# Tuning a minibinder against a Roadblock/LAMTOR2 domain protein

The target, a Roadblock/LAMTOR2 domain-containing protein from a Deltaproteobacteria bacterium: MTFREILERIVLQTPGALAGAVMAADGIPIDELEREEGSVDLTAVAVEFQRVLDQARKVAGALYGPSGGGLEELILITSVHQLYFRQIDDEFFVTIALKTTGSLGKARYLVRSLLQELRDAL

The starting design, a 72-residue minibinder: RFKRYRVEISLDDIRIYLFFRFDSDDDDDDDEEDAEAAVALALAFLLSISKGGPFPDLDPDANPNVIVEVEQ

The two are predicted to dock like this:
Amino acid sequence: MTFREILERIVLQTPGALAGAVMAADGIPIDELEREEGSVDLTAVAVEFQRVLDQARKVAGALYGPSGGGLEELILITSVHQLYFRQIDDEFFVTIALKTTGSLGKARYLVRSLLQELRDAL
Amino acid sequence: RFKRYRVEISLDDIRIYLFFRFDSDDDDDDDEEDAEAAVALALAFLLSISKGGPFPDLDPDANPNVIVEVEQ
């Protein structure tokens, strides 16, 4: 499966999902999908989520990184959005953004069930 | 050996869940010491995102609720 096909399955099958992306560790997107193209209300949130994620990975690496551990998942719930992160491997990760009414559990389930497909597409 | 930790941070209307895995080479590791390290991580992380970060409305005097669970 391609990255686009995997993102389509996750985003379109998850109630309330707004967008998904596969990203390099430096925050450069490999591919991305917005359920409603042209939405600009997500751009600032995506940038701020990336900063939160970078800090979480840095802190986890500082405490436990030399032993081969690390951040696997992060869930951020605010009054406006739900945001989900999943590490794919050392270099890439996937993110999903949802409305507050969206099914975070479905998104997490689909990402976890498609994790091997994501690894194979890299 | 891997130990998995779930860290939940609650502050105002923001909730954060962190899930991380650490390689445990030695069975003698104390789970209580690992949990204390996870709490320190959560507090350092919260401090880092409150300082000019994505949540500028965070009260620096707020008392966050932090819960750490070890998952097998």
């Amino acid at each position: 499966m391609t990255f686009r096909e995997i993102l389509e399955r996750i985003v379109l099958q998850t109630p309330g999902a707004l967008a998904g992306a596969v990203m390099a560790a430096d925050g450069i997107p490999i591919d991305e999908l917005e359920r409603e193209e042209g939405s600009v209300d997500l751009t600032a949130v995506a940038v701020e989520f990336q900063r939160v994620l970078d800090q979480a990975r840095k802190v986890a690496g500082a405490l436990y990184g030399p032993s081969g551990g690390g951040l696997e998942e992060l869930i951020l719930i605010t009054s406006v959005h739900q945001l989900y992160f999943r590490q794919i491997d050392d270099e890439f990760f996937v993110t999903i953004a949802l409305k507050t009414t969206g099914s975070l559990g479905k998104a997490r389930y689909l990402v976890r069930s498609l994790l091997q497909e994501l690894r194979d597409a890299l | 050996r891997f130990k998995r930790y779930r860290v939940e941070i609650s502050l105002d209307d923001i909730r954060i869940y962190l899930f991380f895995r650490f390689d445990s080479d030695d069975d003698d590791d104390d789970d209580e010491e690992d949990a204390e390290a996870a709490v320190a991580l959560a507090l350092a992380f919260l401090l880092s995102i409150s300082k000019g970060g994505p949540f500028p409305d965070l009260d620096p005097d707020a008392n966050p609720n932090v819960i750490v669970e070890v998952e097998q």

The site combined the target's G70–I77 strand with a neighboring helical face that included V52, Q55, A56, V59, L63 and Y64. The binder's second strand, R15–R21, paired with that strand through backbone hydrogen bonds, while its helix laid L41, F45 and I49 against the helical face.

All structures and binding effects here were computed, not measured. Each variant was built on and compared with the best design so far, called the reference.

## D26→N/L41→Q/P54→F

Predicted affinity improved after these substitutions, and the variant became the reference. The binder's loop residue P54 had touched target E48 and V52, whereas the larger F54 reached V45, E48 and L83, plausibly filling a hydrophobic patch. On the binder's helix, Q41 kept leucine's contact with target V59 but gave up A60 and L63. Binder position 26 made no lasting contact either way.

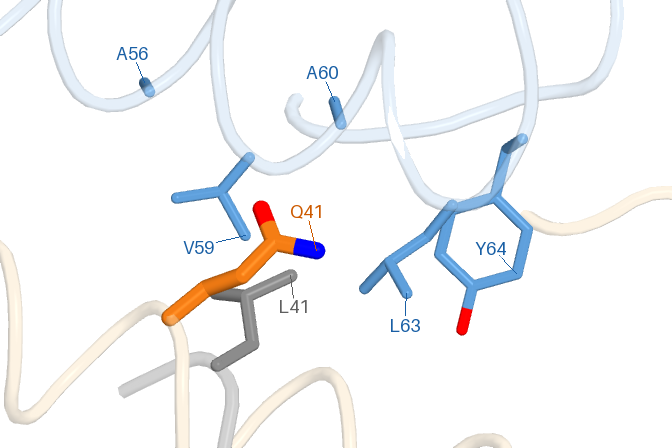
Binder L41→Q near target V59, A60 and L63, with the old side chain gray, the new one orange and target residues blue. These views use one predicted model apiece and draw its polar contacts as dashes; a bond that most other predictions lack is treated as absent in the text.

## D13→R/Y17→W/L18→F

This set left the binder weaker in the prediction. On the pairing strand, W17 kept its backbone bond to target I75 and added contact with I77, while F18 traded target L71 for A56 and retained L74. Loop position 13 only grazed the target before and after. The bulkier rings may have fitted less comfortably, though the contacts showed no clear cause.

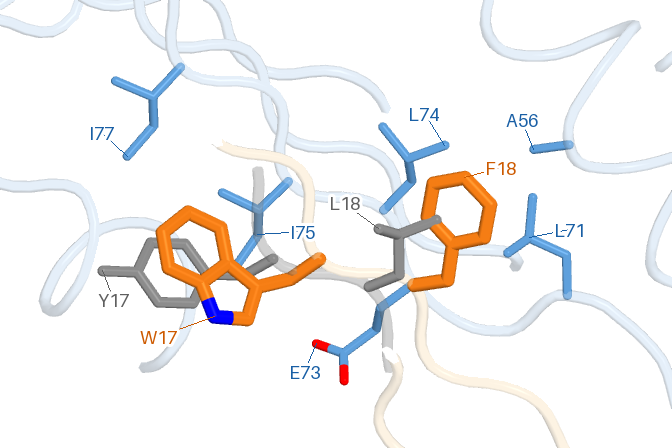
Binder Y17→W/L18→F beside target A56, L71, L74, I75 and I77.

## I16→V/F20→N

For predicted binding, this pair was a large step backward, and the complex could no longer be modelled with confidence. Binder I16 had rested against target L76, and F20 against L71. Shortening one and making the other polar probably stripped hydrophobic support from the paired strands, but there was no reliable structure to confirm it.

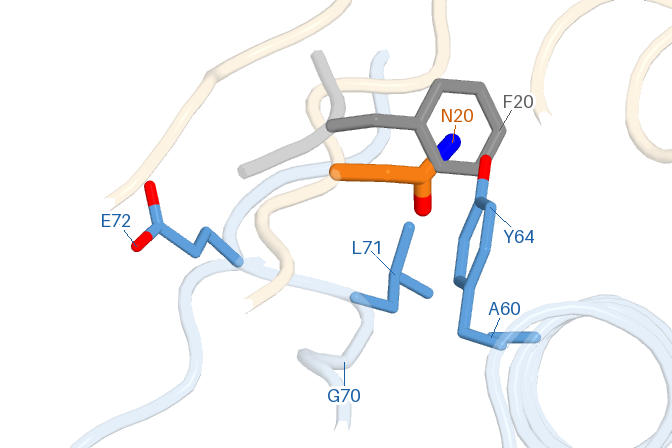
Binder F20→N with target A60, Y64 and L71.

## F19→L/R21→H/Q41→E

In this variant, the binder's modelled hold was weaker. L19 preserved the backbone pairing but lost phenylalanine's reach to target I75 and R108. Binder R21 had formed a salt bridge with target E72, which the mostly uncharged H21 replaced with a hydrogen bond. Binder E41 lost contact with target V59, a poor partner for a carboxylate. Any of these could have contributed.

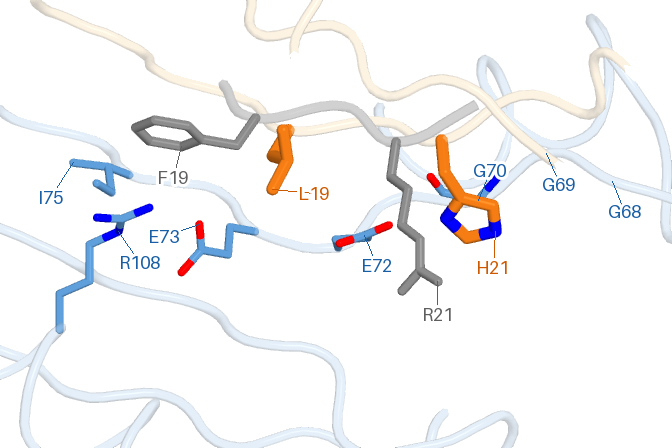
Binder F19→L/R21→H among target G70, E72, E73, I75 and R108.

## F22→N/A37→M/F54→M

Predicted affinity stayed about the same, so the reference was kept. Binder N22 still touched target Y64, and M37 shifted from Y64 to L63. M54 retained target E48 but lost V45 and L83. New contacts, including binder F20 with target A60, may have offset that loss, or the ring at 54 may not have been essential here.

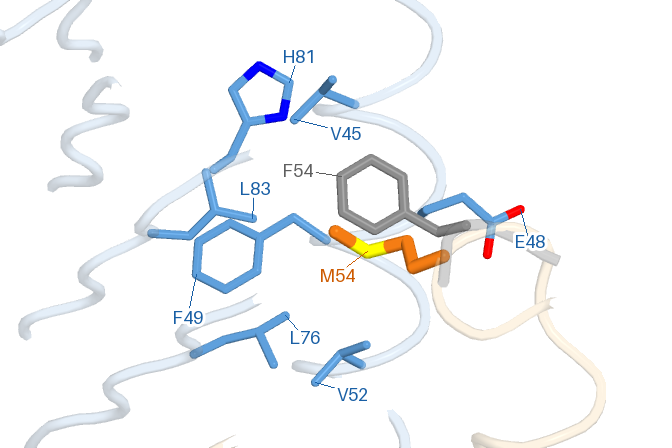
Binder F54→M facing target V45, E48 and L83.

## R15→T/F20→L/D23→P/F45→L

With these substitutions, the complex was expected to be about as stable as before, and none was adopted. Binder T15 kept the backbone bond to target I77, which needs no particular side chain, and L20 still met L71. Binder P23 gained target Y64 and S67. On the binder's helix, L45 touched target V52, Q55 and A56, where F45 in this reference had reached L74.

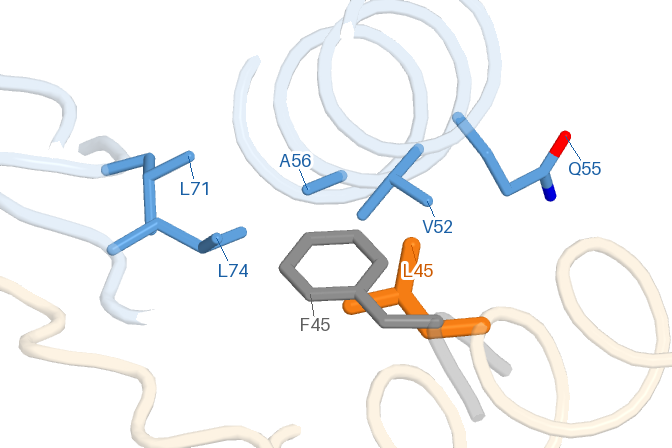
Binder F45→L near target V52, Q55, A56 and L74.

## G52→T/D57→N

Computed affinity improved, and both loop substitutions were carried forward. Their own contacts explained little: binder T52, like the glycine, only brushed target E48 and R51, and position 57 stayed clear. Elsewhere, binder F22 and Q41 gained target L63, and F45 regained Q55. Threonine allows fewer backbone shapes than glycine, so a steadier loop is one possible reason.

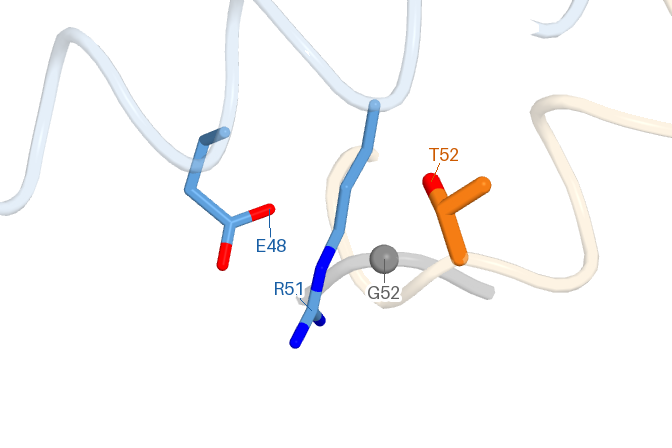
Binder G52→T next to target E48 and R51.

## D34→V/S48→Q

These helix substitutions made for a stronger predicted binder, which became the reference. Binder Q48 lay against target Q55 as serine had, with a longer side chain to offer. V34 swapped a glancing contact with target S67 for one with L63, while binder A38 gained L63 and Q41 gained A62. Removing a charge near that hydrophobic surface may have helped the helix settle.

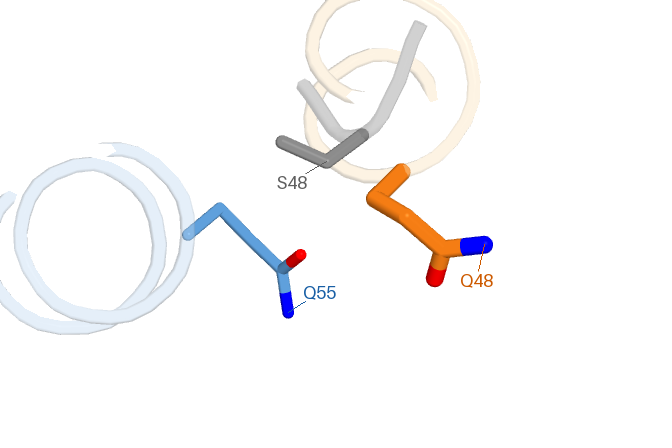
Binder S48→Q alongside target Q55.

## D13→G/F45→W/Q48→F/F54→L

In terms of modelled binding, this set fell far behind the reference. Binder F54 had by now nestled among target V45, E48, F49, V52, L76 and L83, and leucine kept only E48. Binder W45 gained target L74 but lost Q55 and V59, F48 spread onto R51 and V52, and G13 remained peripheral. Vacating the patch under position 54 may have hurt, although methionine had been tolerated there in an earlier background.

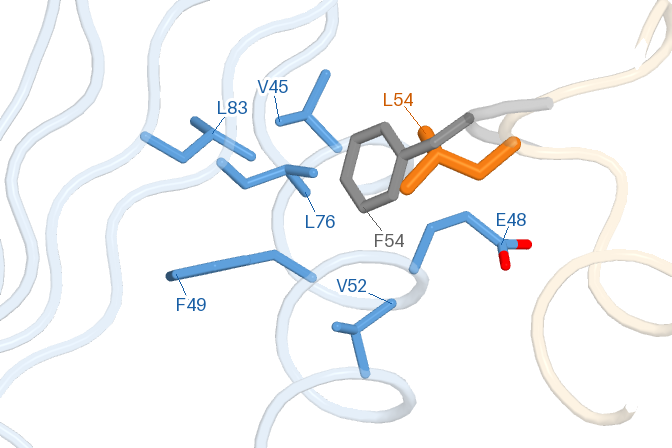
Binder F54→L with target V45, E48, F49, V52, L76 and L83.

## D23→P/D28→E

The binder's predicted grip was weaker with this pair. In this reference, binder D23 made a backbone hydrogen bond with target G68. Proline, which has no amide hydrogen, stayed in contact without that bond. Position 28 remained off the interface, but binder F45 lost target V59 and G53 lost its bond to E48. Since P23 had also appeared in a neutral variant, any cost probably depended on its surroundings.

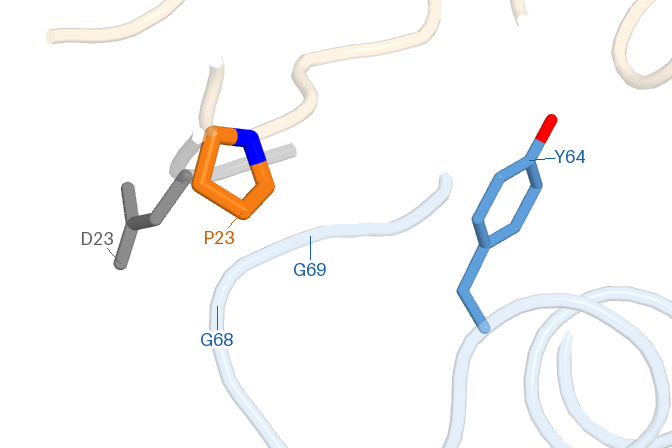
Binder D23→P near target Y64, G68 and G69.

## I16→L/R21→Q/F22→L/F45→H

Predicted affinity went down sharply. Binder Q21 could not maintain the salt bridge to target E72, and L22 kept L63 and Y64 but lost A60 and G69. Binder H45 hydrogen-bonded to target Q55 while abandoning V52, A56 and V59, probably a poor trade on such a nonpolar surface. L16 added contact with target L74, but the combined losses seem to have outweighed it.

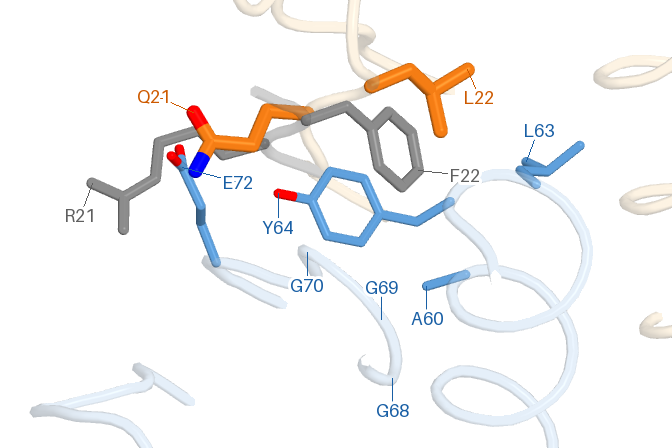
Binder F22→L/R21→Q among target A60, L63, Y64, G69 and E72.

## I14→M/R15→Q/F19→D/S24→N

The complex carrying these substitutions was expected to be much less stable. Binder positions 14, 15 and 24 kept essentially the same contacts, making 19 the likeliest cause. Aspartate preserved the backbone pairing but lost target I75 and R108 and put a negative charge close to E73. The salt bridge from binder R4 to target E72 also disappeared.

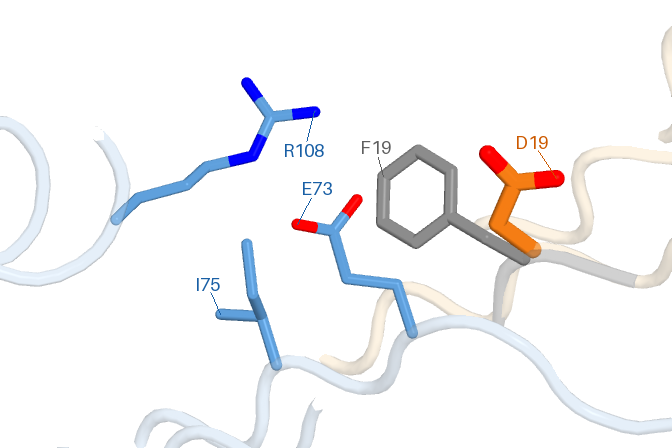
Binder F19→D beside target E73, I75 and R108.

## E33→T/F45→L

Affinity was greatly reduced in the prediction. Binder position 33 had no persistent contact in either form. L45 still touched target V52, Q55 and A56 but fell short of V59, and binder F20 and F22 both lost A60. The smaller side chain may have loosened packing that had developed since F45→L appeared in a neutral variant, though E33→T could also have mattered.

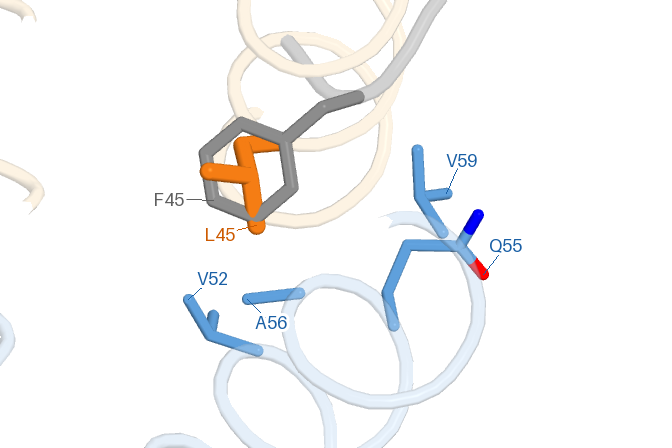
Binder F45→L against target V52, Q55, A56 and V59.

## F20→L/F22→H/Q48→H

This combination left a weaker binder, as modelled. Binder F22 had covered target A60, L63, Y64 and G69, while the more polar H22 touched only Y64. Binder L20 kept target A60 and L71 and exchanged V59 for Y64, and H48 stayed on Q55. Position 22 was the clearest suspect, though asparagine had been tolerated there when the ring had less to lose.

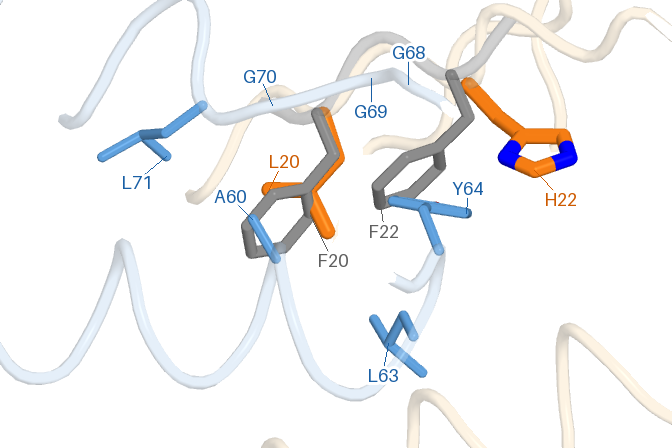
Binder F20→L/F22→H near target A60, L63, Y64, G69 and L71.

## F20→L/D23→P/A38→I/K51→Q

For predicted binding, this set was an improvement, and it became the reference. Binder I38 offered target L63 more hydrophobic surface than alanine had. P23 gave up the backbone bond to target G68 but lay against both G68 and Y64. L20 kept only target L71, and Q51 removed a positive charge that had hovered near target R51. Both L20 and P23 had appeared in losing variants, so better helix packing or less repulsion seems a likelier source, though neither was isolated.

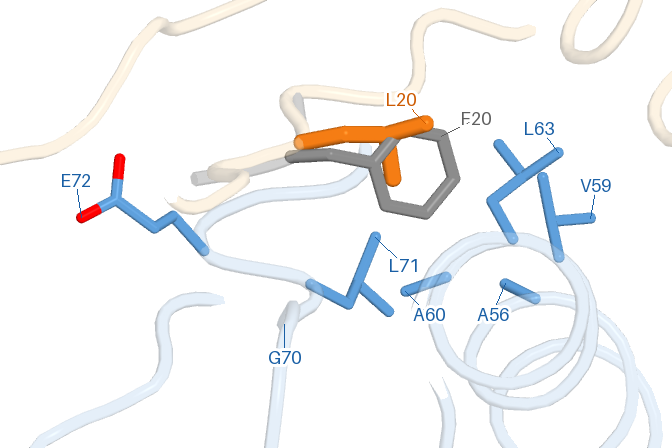
Binder F20→L with target V59, A60 and L71.

## A37→H/F45→L

The modelled hold on the target was weaker in this variant. Binder H37 made firmer contact with target L63 than alanine had, but L45 lost V52. Binder Q41 also lost target A62, and I49 lost Q55. Once again, leucine apparently could not span the whole stretch from V52 to V59, although the histidine may have shared the blame.

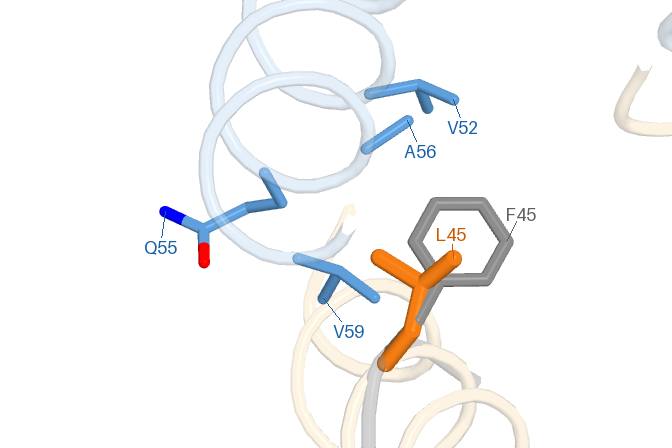
Binder F45→L facing target V52, Q55, A56 and V59.

## F2→Y/R4→N/F19→N/F45→W

Predicted affinity dropped steeply. On the binder's first strand, N4 lost the salt bridge to target E72, and Y2 lost a marginal contact with G68. Binder N19 kept its backbone bonds but none of the ring's packing against target E73, I75 and R108. Binder W45 missed target V59, and neighboring helix contacts slipped, suggesting that extra bulk was no substitute for fit.

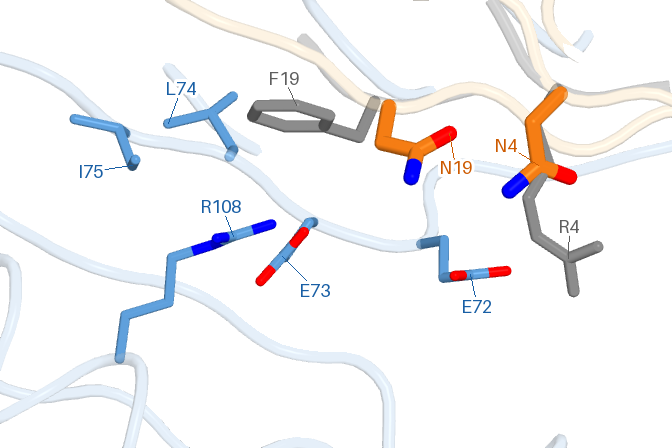
Binder F19→N/R4→N beside target E72, E73, I75 and R108.

## The best design and what the target wants

The best design combined D26→N/L41→Q/P54→F, G52→T/D57→N, D34→V/S48→Q and F20→L/D23→P/A38→I/K51→Q. It was predicted to bind far better than the start, with a confidently modelled interface.

Its sequence: RFKRYRVEISLDDIRIYLFLRFPSDNDDDDDEEVAEAIVAQALAFLLQISQTGFFPNLDPDANPNVIVEVEQ

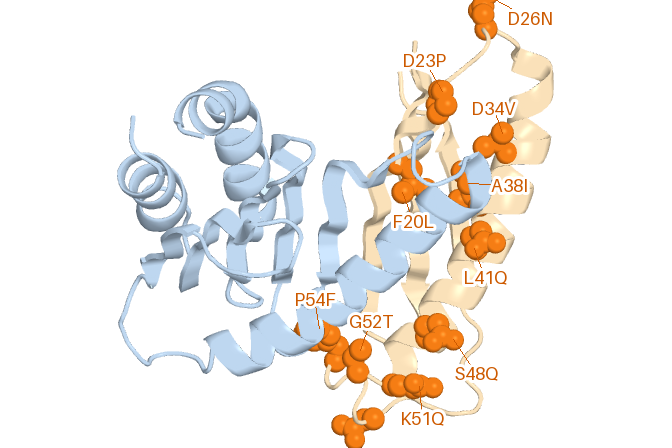
The final complex, with the target pale blue, the binder pale orange and side chains that differ from the start as orange spheres.

Since substitutions always came in groups, the preferences at single positions are inferences. The predictions favor a binder strand paired with target G70–I77, with hydrophobic side chains at binder 16, 18 and 20 over target L76, L74 and L71. They favor phenylalanine at binder 19, lying across target E73, I75 and R108, and arginines at binder 4 and 21 to meet target E72.

On the helical face, they favor phenylalanine at binder 45, spanning target V52 to V59, and at 22, near A60, L63 and Y64. Binder I38 and Q41 suited the surface around target L63, Q48 suited Q55, and F54 filled the patch around F49, L76 and L83.

The predictions argue against polar residues at binder 19 or 20, acids facing target E73 or V59, and losing the salt bridges to E72. Histidine and tryptophan at binder 45 appeared only in losing variants, as did leucine once the surrounding packing had filled in.